# Nanobody substitutions against ribosomal protein L14e

The target is 50S ribosomal protein L14e from *Peptoniphilus*.

Target sequence: MEKTTRLTLGQIVKATRGRDEGKVFVIKEIVDDKMVKIVDGKTRKLEKPKLKKVSHLIISKEKIDLEEVTSDKNLRQRLKETEVFRG

Starting nanobody, numbered sequentially along the chain: EVQVVESGGGLVQPGGSLRLSCAASGFSSSFIIVMVAWYRQAPGNQHERVAIINMDGRIDYRDSVKGRFTISRDNAKNTGYLQMNSLKSEDTAVYYCATAYRSPSNPYEYLFYWGQGTQVTVSS

This is the structural model for those sequences.
């Protein structure tokens, strides 16, 4: 049985495919079981989130509270402060 | 333990109809279905999505089933359905239901489940 058992808005993820490979984002929107939209406040800004396959993401258990994100700059700062995927 | 179970599969002749059901058990009654999708897999092929009700309520179908298949859901029963009419031999496959539920304790959390599948065989 293949499944992602839980997805949460604001989860911190790392892209594993395409132009975004290696970069860190958050889930801003869940479209369906295979697709989410991601943002990082830089190349994928809050107003133009990027559609990505869940299978092309490493999904962490850590999240950012999206209600506290006020701007692309604020999102970039919060992502810099996270320890997830550092190293 | 939460389980999602498909039912309604079987053997039918070309042109026949089947109605598949997708029911969850093991939830408290407060869980709400927010997405239902039907996938199918024939031997030697990858899974392909045939129909979905997205989380925003939009319905999409694979072109090869448009006009023949109808996806629906019953929120009171936490059940999804796939009505399959005008069945063709090409529709022979194991059909899987994928569902998503929004957690009543955390409105930002979504739980996804896949069933074990139900066989649909269209043959003379």
């Amino acid at each position: 049985m293949e499944k992602t058992t839980r997805l949460t808005l604001g989860q911190i993820v790392k892209a594993t495919r395409g132009r975004d490979e290696g970069k860190v984002f958050v889930i801003k929107e869940i479209v369906d079981d295979k697709m989410v939209k991601i943002v990082d406040g830089k190349t994928r800004k809050l107003e133009k989130p990027k559609l990505k396959k869940v299978s092309h993401l490493i999904i962490s258990k850590e999240k950012i509270d999206l209600e506290e994100v006020t701007s692309d700059k604020n999102l970039r700062q919060r992502l810099k402060e996270t320890e997830v995927f550092r190293g | 333990e939460v389980q999602v179970v498909e039912s309604g599969g079987g053997l039918v002749q070309p042109g026949g109809s089947l109605r598949l059901s997708c029911a969850a058990s093991g939830f408290s009654s407060s869980f709400i279905i927010v997405m239902v999708a039907w996938y199918r897999q024939a031997p030697g092929n990858q899974h392909e999505r045939v129909a979905i009700i997205n989380m925003d309520g939009r319905i999409d179908y694979r072109d090869s089933v448009k006009g023949r298949f109808t996806i629906s859901r019953d929120n009171a029963k936490n059940t999804g359905y796939l009505q399959m009419n005008s069945l063709k031999s090409e529709d022979t496959a194991v059909y899987y239901c994928a569902t998503a539920y929004r957690s009543p304790s955390n409105p930002y959390e979504y739980l996804f489940y896949w069933g074990q599948g139900t066989q649909v065989t269209v043959s003379s």

All structures and effects described here are a structural model's predictions, plausible but untested by experiment.

## The patch around target Ile30

The first candidate, Phe112Ser in the nanobody's CDR3, is predicted to be harmful. Phe112 lies against target Leu7, Asp32 and Asp33, and its backbone hydrogen-bonds to that of target Thr5. With serine the model finds no reliable binding arrangement, probably because so small a side chain cannot replace the ring's packing. The starting design remains the reference, the best so far, from which each candidate is made and against which it is judged.

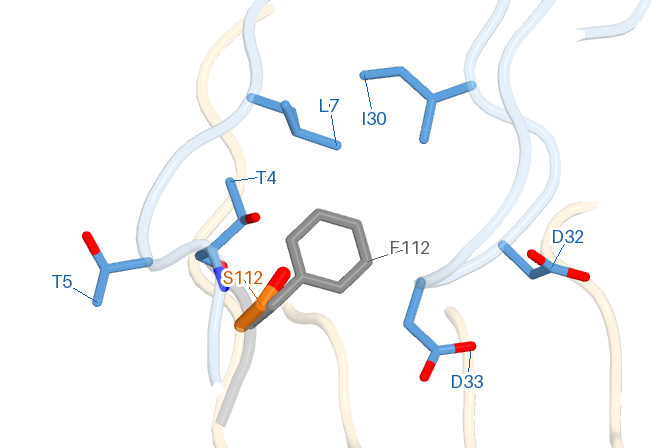
Phe112Ser overlaid on the reference pose near target Thr5, Leu7, Asp32 and Asp33, with the old side chain gray, the new one orange and target residues blue. Only one of the repeated predictions is pictured each time, with dashes for its possible hydrogen bonds; the description keeps to bonds found in a majority of the models.

Met55Phe, in CDR2, weakens predicted binding. The flexible methionine rests on target Ile30, whereas the candidate with a rigid ring cannot be placed with confidence.

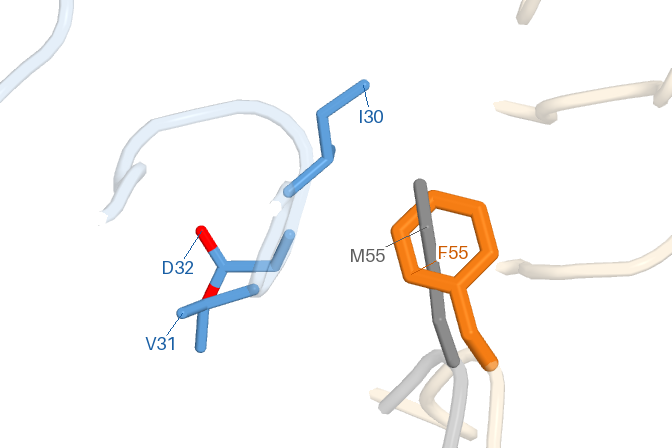
Met55Phe beside target Ile30, Val31 and Asp32.

Met55Glu also underperforms in silico, and its placement is uncertain. A charged carboxylate is presumably a poor partner for the hydrocarbon side chain of target Ile30, and Met55 stays.

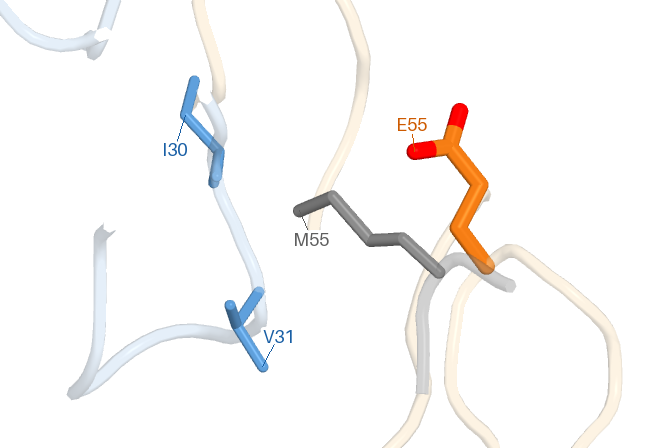
Met55Glu overlaid on the reference pose, with target Ile30 and Val31.

Asp56Arg, one position along CDR2, is predicted to be helpful. Aspartate has no lasting contact with the target, but the longer, positive arginine forms a salt bridge with target Glu29. Binder Met55 also gains a backbone hydrogen bond to target Val31. These gains apparently outweigh the like charge of nearby target Lys37, and the candidate becomes the reference.

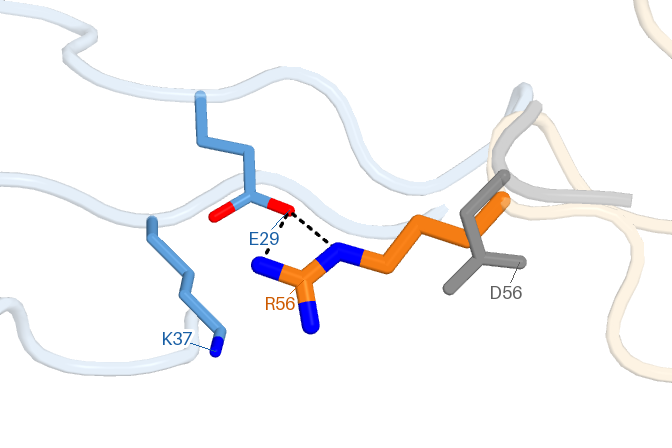
Asp56Arg with target Glu29 and Lys37.

Met55Phe, now alongside Arg56, has a strongly negative predicted effect. Methionine here touches target Ile30 and Val31 as well as making its backbone bond. The phenylalanine candidate yields no dependable structure, so which interaction suffers is unclear.

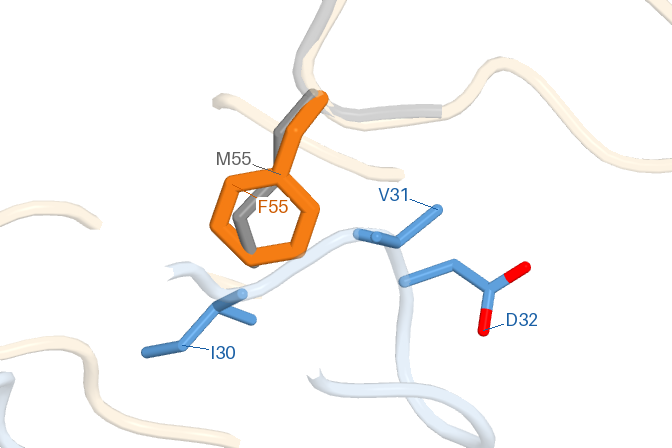
Met55Phe near target Ile30, Val31 and Asp32.

Phe112Asn is predicted to destabilize the complex greatly. The ring in the reference contacts target Thr5, Leu7, Asp32 and Asp33, and without it no convincing binding mode emerges. Like serine, asparagine may be too small and polar to span these residues.

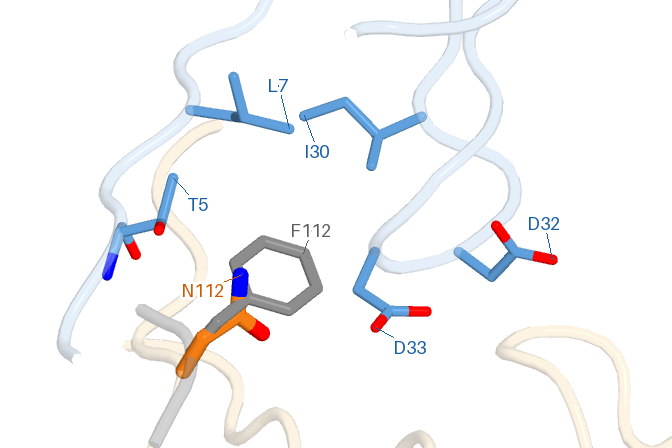
Phe112Asn overlaid on the reference pose, among target Thr5, Leu7, Asp32 and Asp33.

Ile52Phe, in CDR2, makes predicted binding much weaker. Isoleucine sits against target Asp32, which binder Met35, Arg49 and Phe112 also contact. The model cannot settle on a pose for the candidate, perhaps because this crowded spot has no room for another ring.

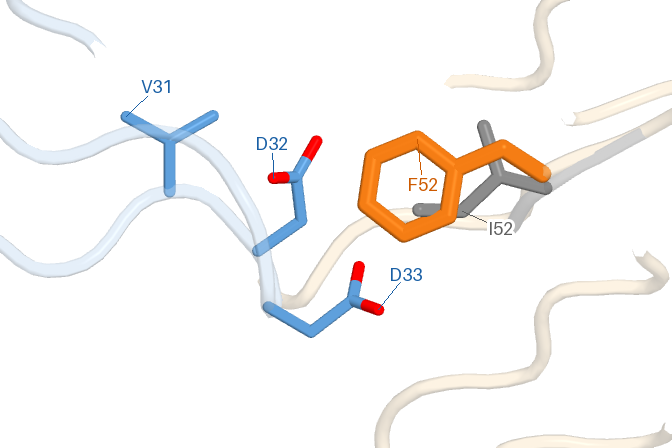
Ile52Phe overlaid on the reference pose, beside target Val31, Asp32 and Asp33.

## The contacts at target Arg6 and Asp32

Leu111Asn, in CDR3, is predicted to be harmful. Leucine lies against target Arg6, and asparagine trades that packing for a hydrogen bond to the same residue. Arginine offers a hydrocarbon stem as well as a charged tip, and nonpolar contact may be worth more here than the new bond.

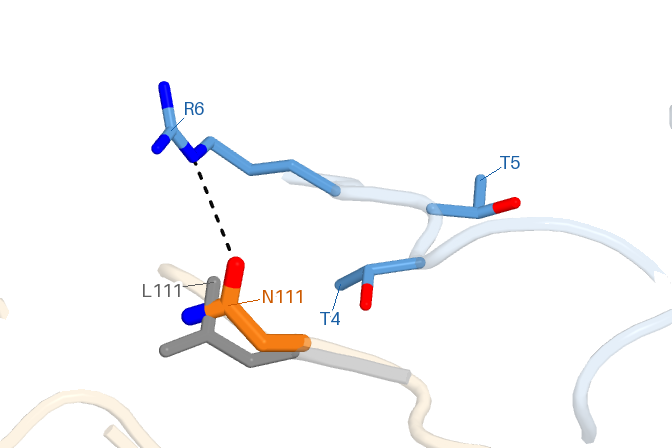
Leu111Asn with target Thr4, Thr5 and Arg6.

Phe112His underperforms badly in silico. No trustworthy pose replaces the one in which phenylalanine spans target Thr5, Leu7, Asp32 and Asp33. Histidine is aromatic but smaller and more polar, which suggests that a ring alone is not enough.

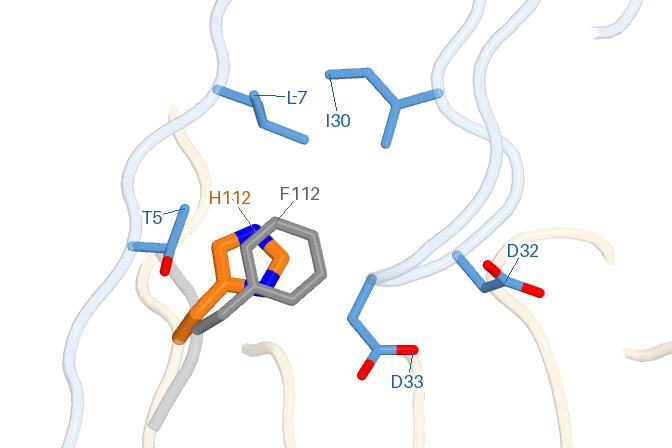
Phe112His overlaid on the reference pose, with target Thr5, Leu7, Asp32 and Asp33.

Asn54Gln, in CDR2, has a strongly positive predicted effect. Asparagine only grazes target Val31 and Asp32, while glutamine packs against both and hydrogen-bonds to Asp32. The extra methylene seems to bring the same amide group within reach. Binder Arg56 also no longer sits close to the positive charge of target Lys37. This candidate, carrying Gln54 and Arg56, becomes the reference.

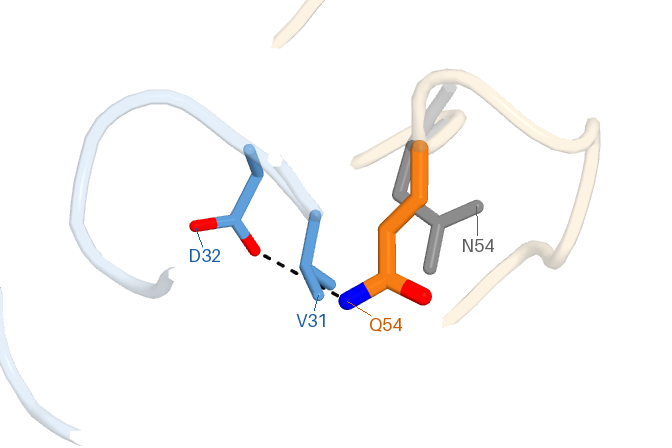
Asn54Gln beside target Val31 and Asp32.

With Leu111Glu, predicted binding is much weaker. Glutamate keeps leucine's contact with target Arg6 and adds a salt bridge to it, while binder Trp114 loses its packing against target Met1. These contacts do not readily explain so large a penalty. One possibility is that a second carboxylate next to binder Glu109, which already pairs with that arginine, costs more than it returns.

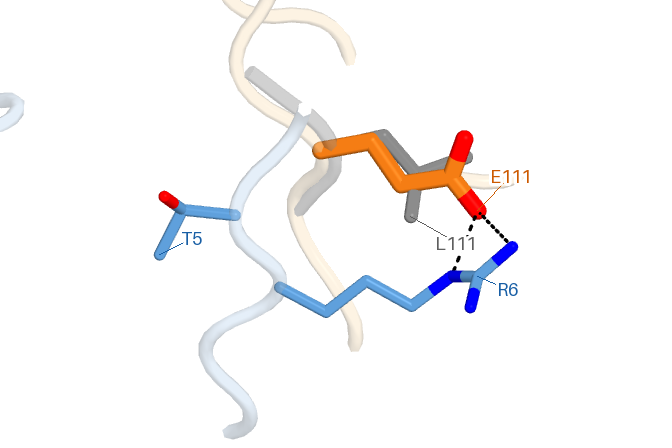
Leu111Glu with target Thr5 and Arg6.

Leu111Val is predicted to be harmless, performing about as well as the reference. Valine still packs against target Arg6, although binder Glu109 loses its own packing there. Set beside asparagine and glutamate, this result suggests that nonpolar character matters more than exact length at position 111. The reference keeps leucine.

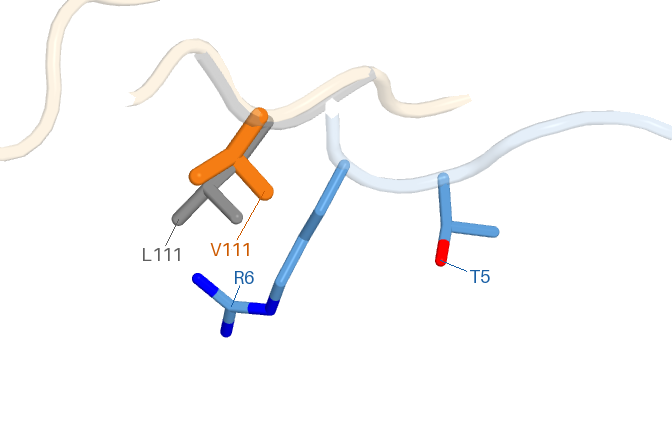
Leu111Val near target Thr5 and Arg6.

Glu109Gly, in CDR3, is predicted to be very harmful. Glutamate both rests on target Arg6 and forms a salt bridge with it, and the glycine candidate has no well-defined position on the target. Removing the side chain eliminates the charge pair and may also loosen the loop.

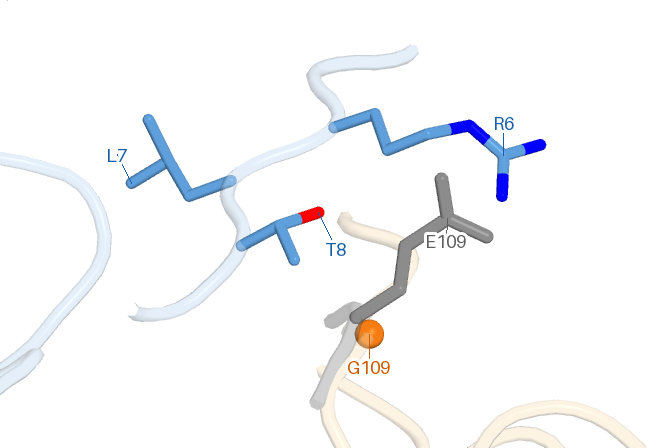
Glu109Gly with target Arg6, Leu7 and Thr8.

Phe112Ile has a large negative predicted effect. The backbone hydrogen bond to target Thr5 survives, but packing that covered target Thr5, Leu7, Asp32 and Asp33 shrinks to Asp33 alone. Binder Arg49 loses its salt bridge to target Asp33, while binder Met55 gains contact with target Asp32. Hydrophobicity alone thus appears insufficient at position 112, where the broad, flat ring probably matters too.

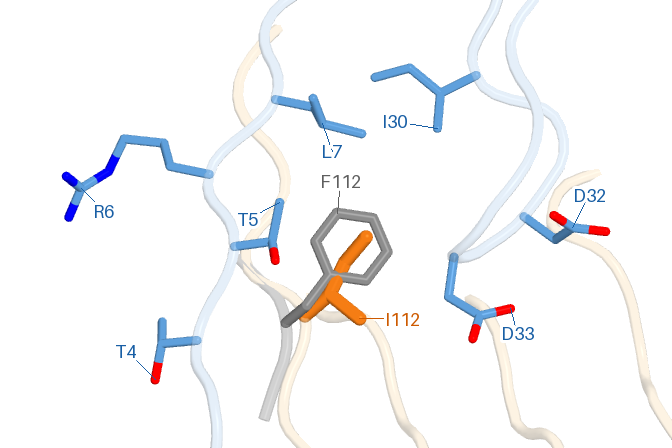
Phe112Ile among target Thr5, Leu7, Asp32 and Asp33.

## From target Leu9 to the central patch

Tyr108Lys, in CDR3, is predicted to stabilize the complex. Both residues pack against target Leu9 and share a backbone hydrogen bond with it. Tyrosine also touches and hydrogen-bonds to target Glu67, whereas lysine forms a salt bridge with target Asp65. Elsewhere, binder Phe112 gains contact with target Arg6. A flexible, positive side chain plausibly suits this acidic part of the target, and Lys108 joins Gln54 and Arg56 in the reference.

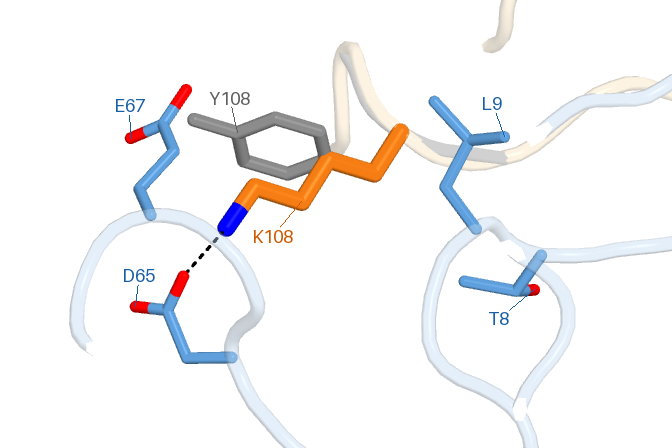
Tyr108Lys with target Leu9, Asp65 and Glu67.

Phe112Asn, made in this reference, underperforms by a wide margin in silico. Phenylalanine now contacts target Thr4 through Leu7 as well as Asp32 and Asp33, and the asparagine candidate again cannot be reliably positioned. The gains elsewhere do not seem to make the ring dispensable.

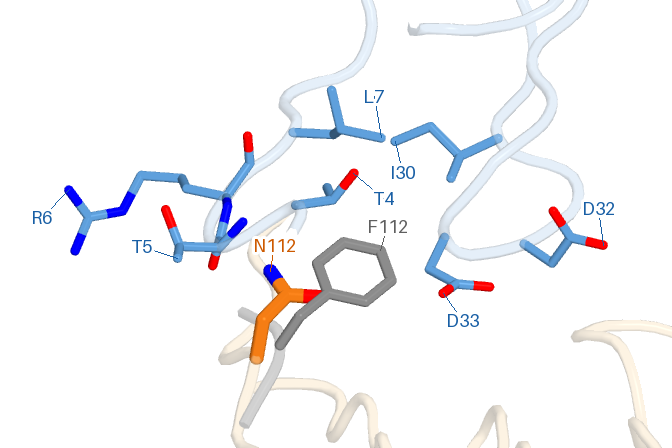
Phe112Asn overlaid on the reference pose, near target Thr4 through Leu7, Asp32 and Asp33.

Met55Phe, in the same background, is predicted to be strongly destabilizing. This time a pose is available: phenylalanine preserves the packing against target Ile30 and Val31 and the backbone bond to Val31, and it also reaches target Asp32. Binder Lys108 even gains a salt bridge with target Glu67. The contacts do not account for the result, a reminder that more of them need not mean a better design.

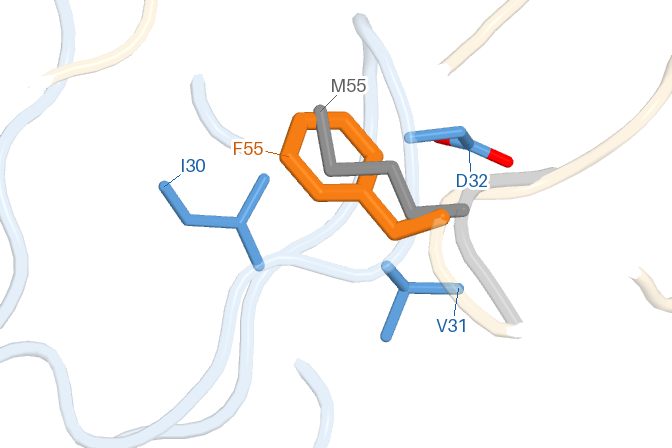
Met55Phe with target Ile30, Val31 and Asp32.

## The whole interface

The best design overall is Asn54Gln + Asp56Arg + Tyr108Lys. It far outperforms the starting nanobody in silico, and its interface is modelled with confidence.

Final sequence: EVQVVESGGGLVQPGGSLRLSCAASGFSSSFIIVMVAWYRQAPGNQHERVAIIQMRGRIDYRDSVKGRFTISRDNAKNTGYLQMNSLKSEDTAVYYCATAYRSPSNPKEYLFYWGQGTQVTVSS

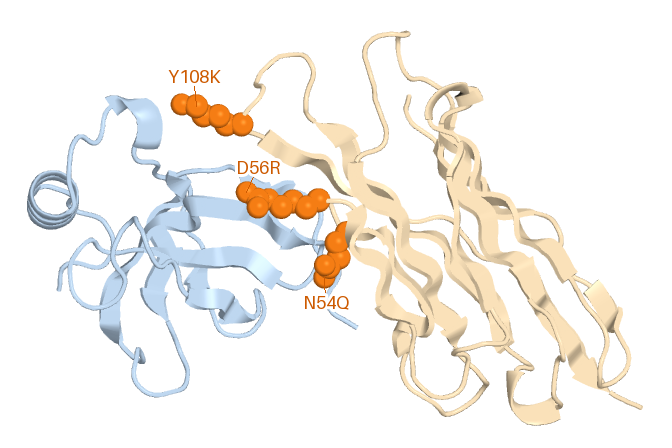
The final complex, with the target pale blue, the binder pale orange and the substituted side chains Gln54, Arg56 and Lys108 as orange spheres.

The predictions favor a CDR3 whose backbone pairs with the target's, joining binder positions 108, 110 and 112 to target Leu9, Leu7 and Thr5. Along this stretch they favor phenylalanine at 112, a nonpolar leucine or valine at 111 and glutamate at 109, the latter two positions facing target Arg6. In CDR2, they favor isoleucine at 52, a glutamine at 54 long enough to reach target Asp32, and flexible methionine at 55 against target Ile30 and Val31. Positive side chains at 56 and 108 complement target Glu29 and Asp65.

The changes to avoid, on these predictions, are smaller or more polar residues at 112, asparagine or glutamate at 111, glycine at 109, phenylalanine at 52 or 55, and glutamate at 55.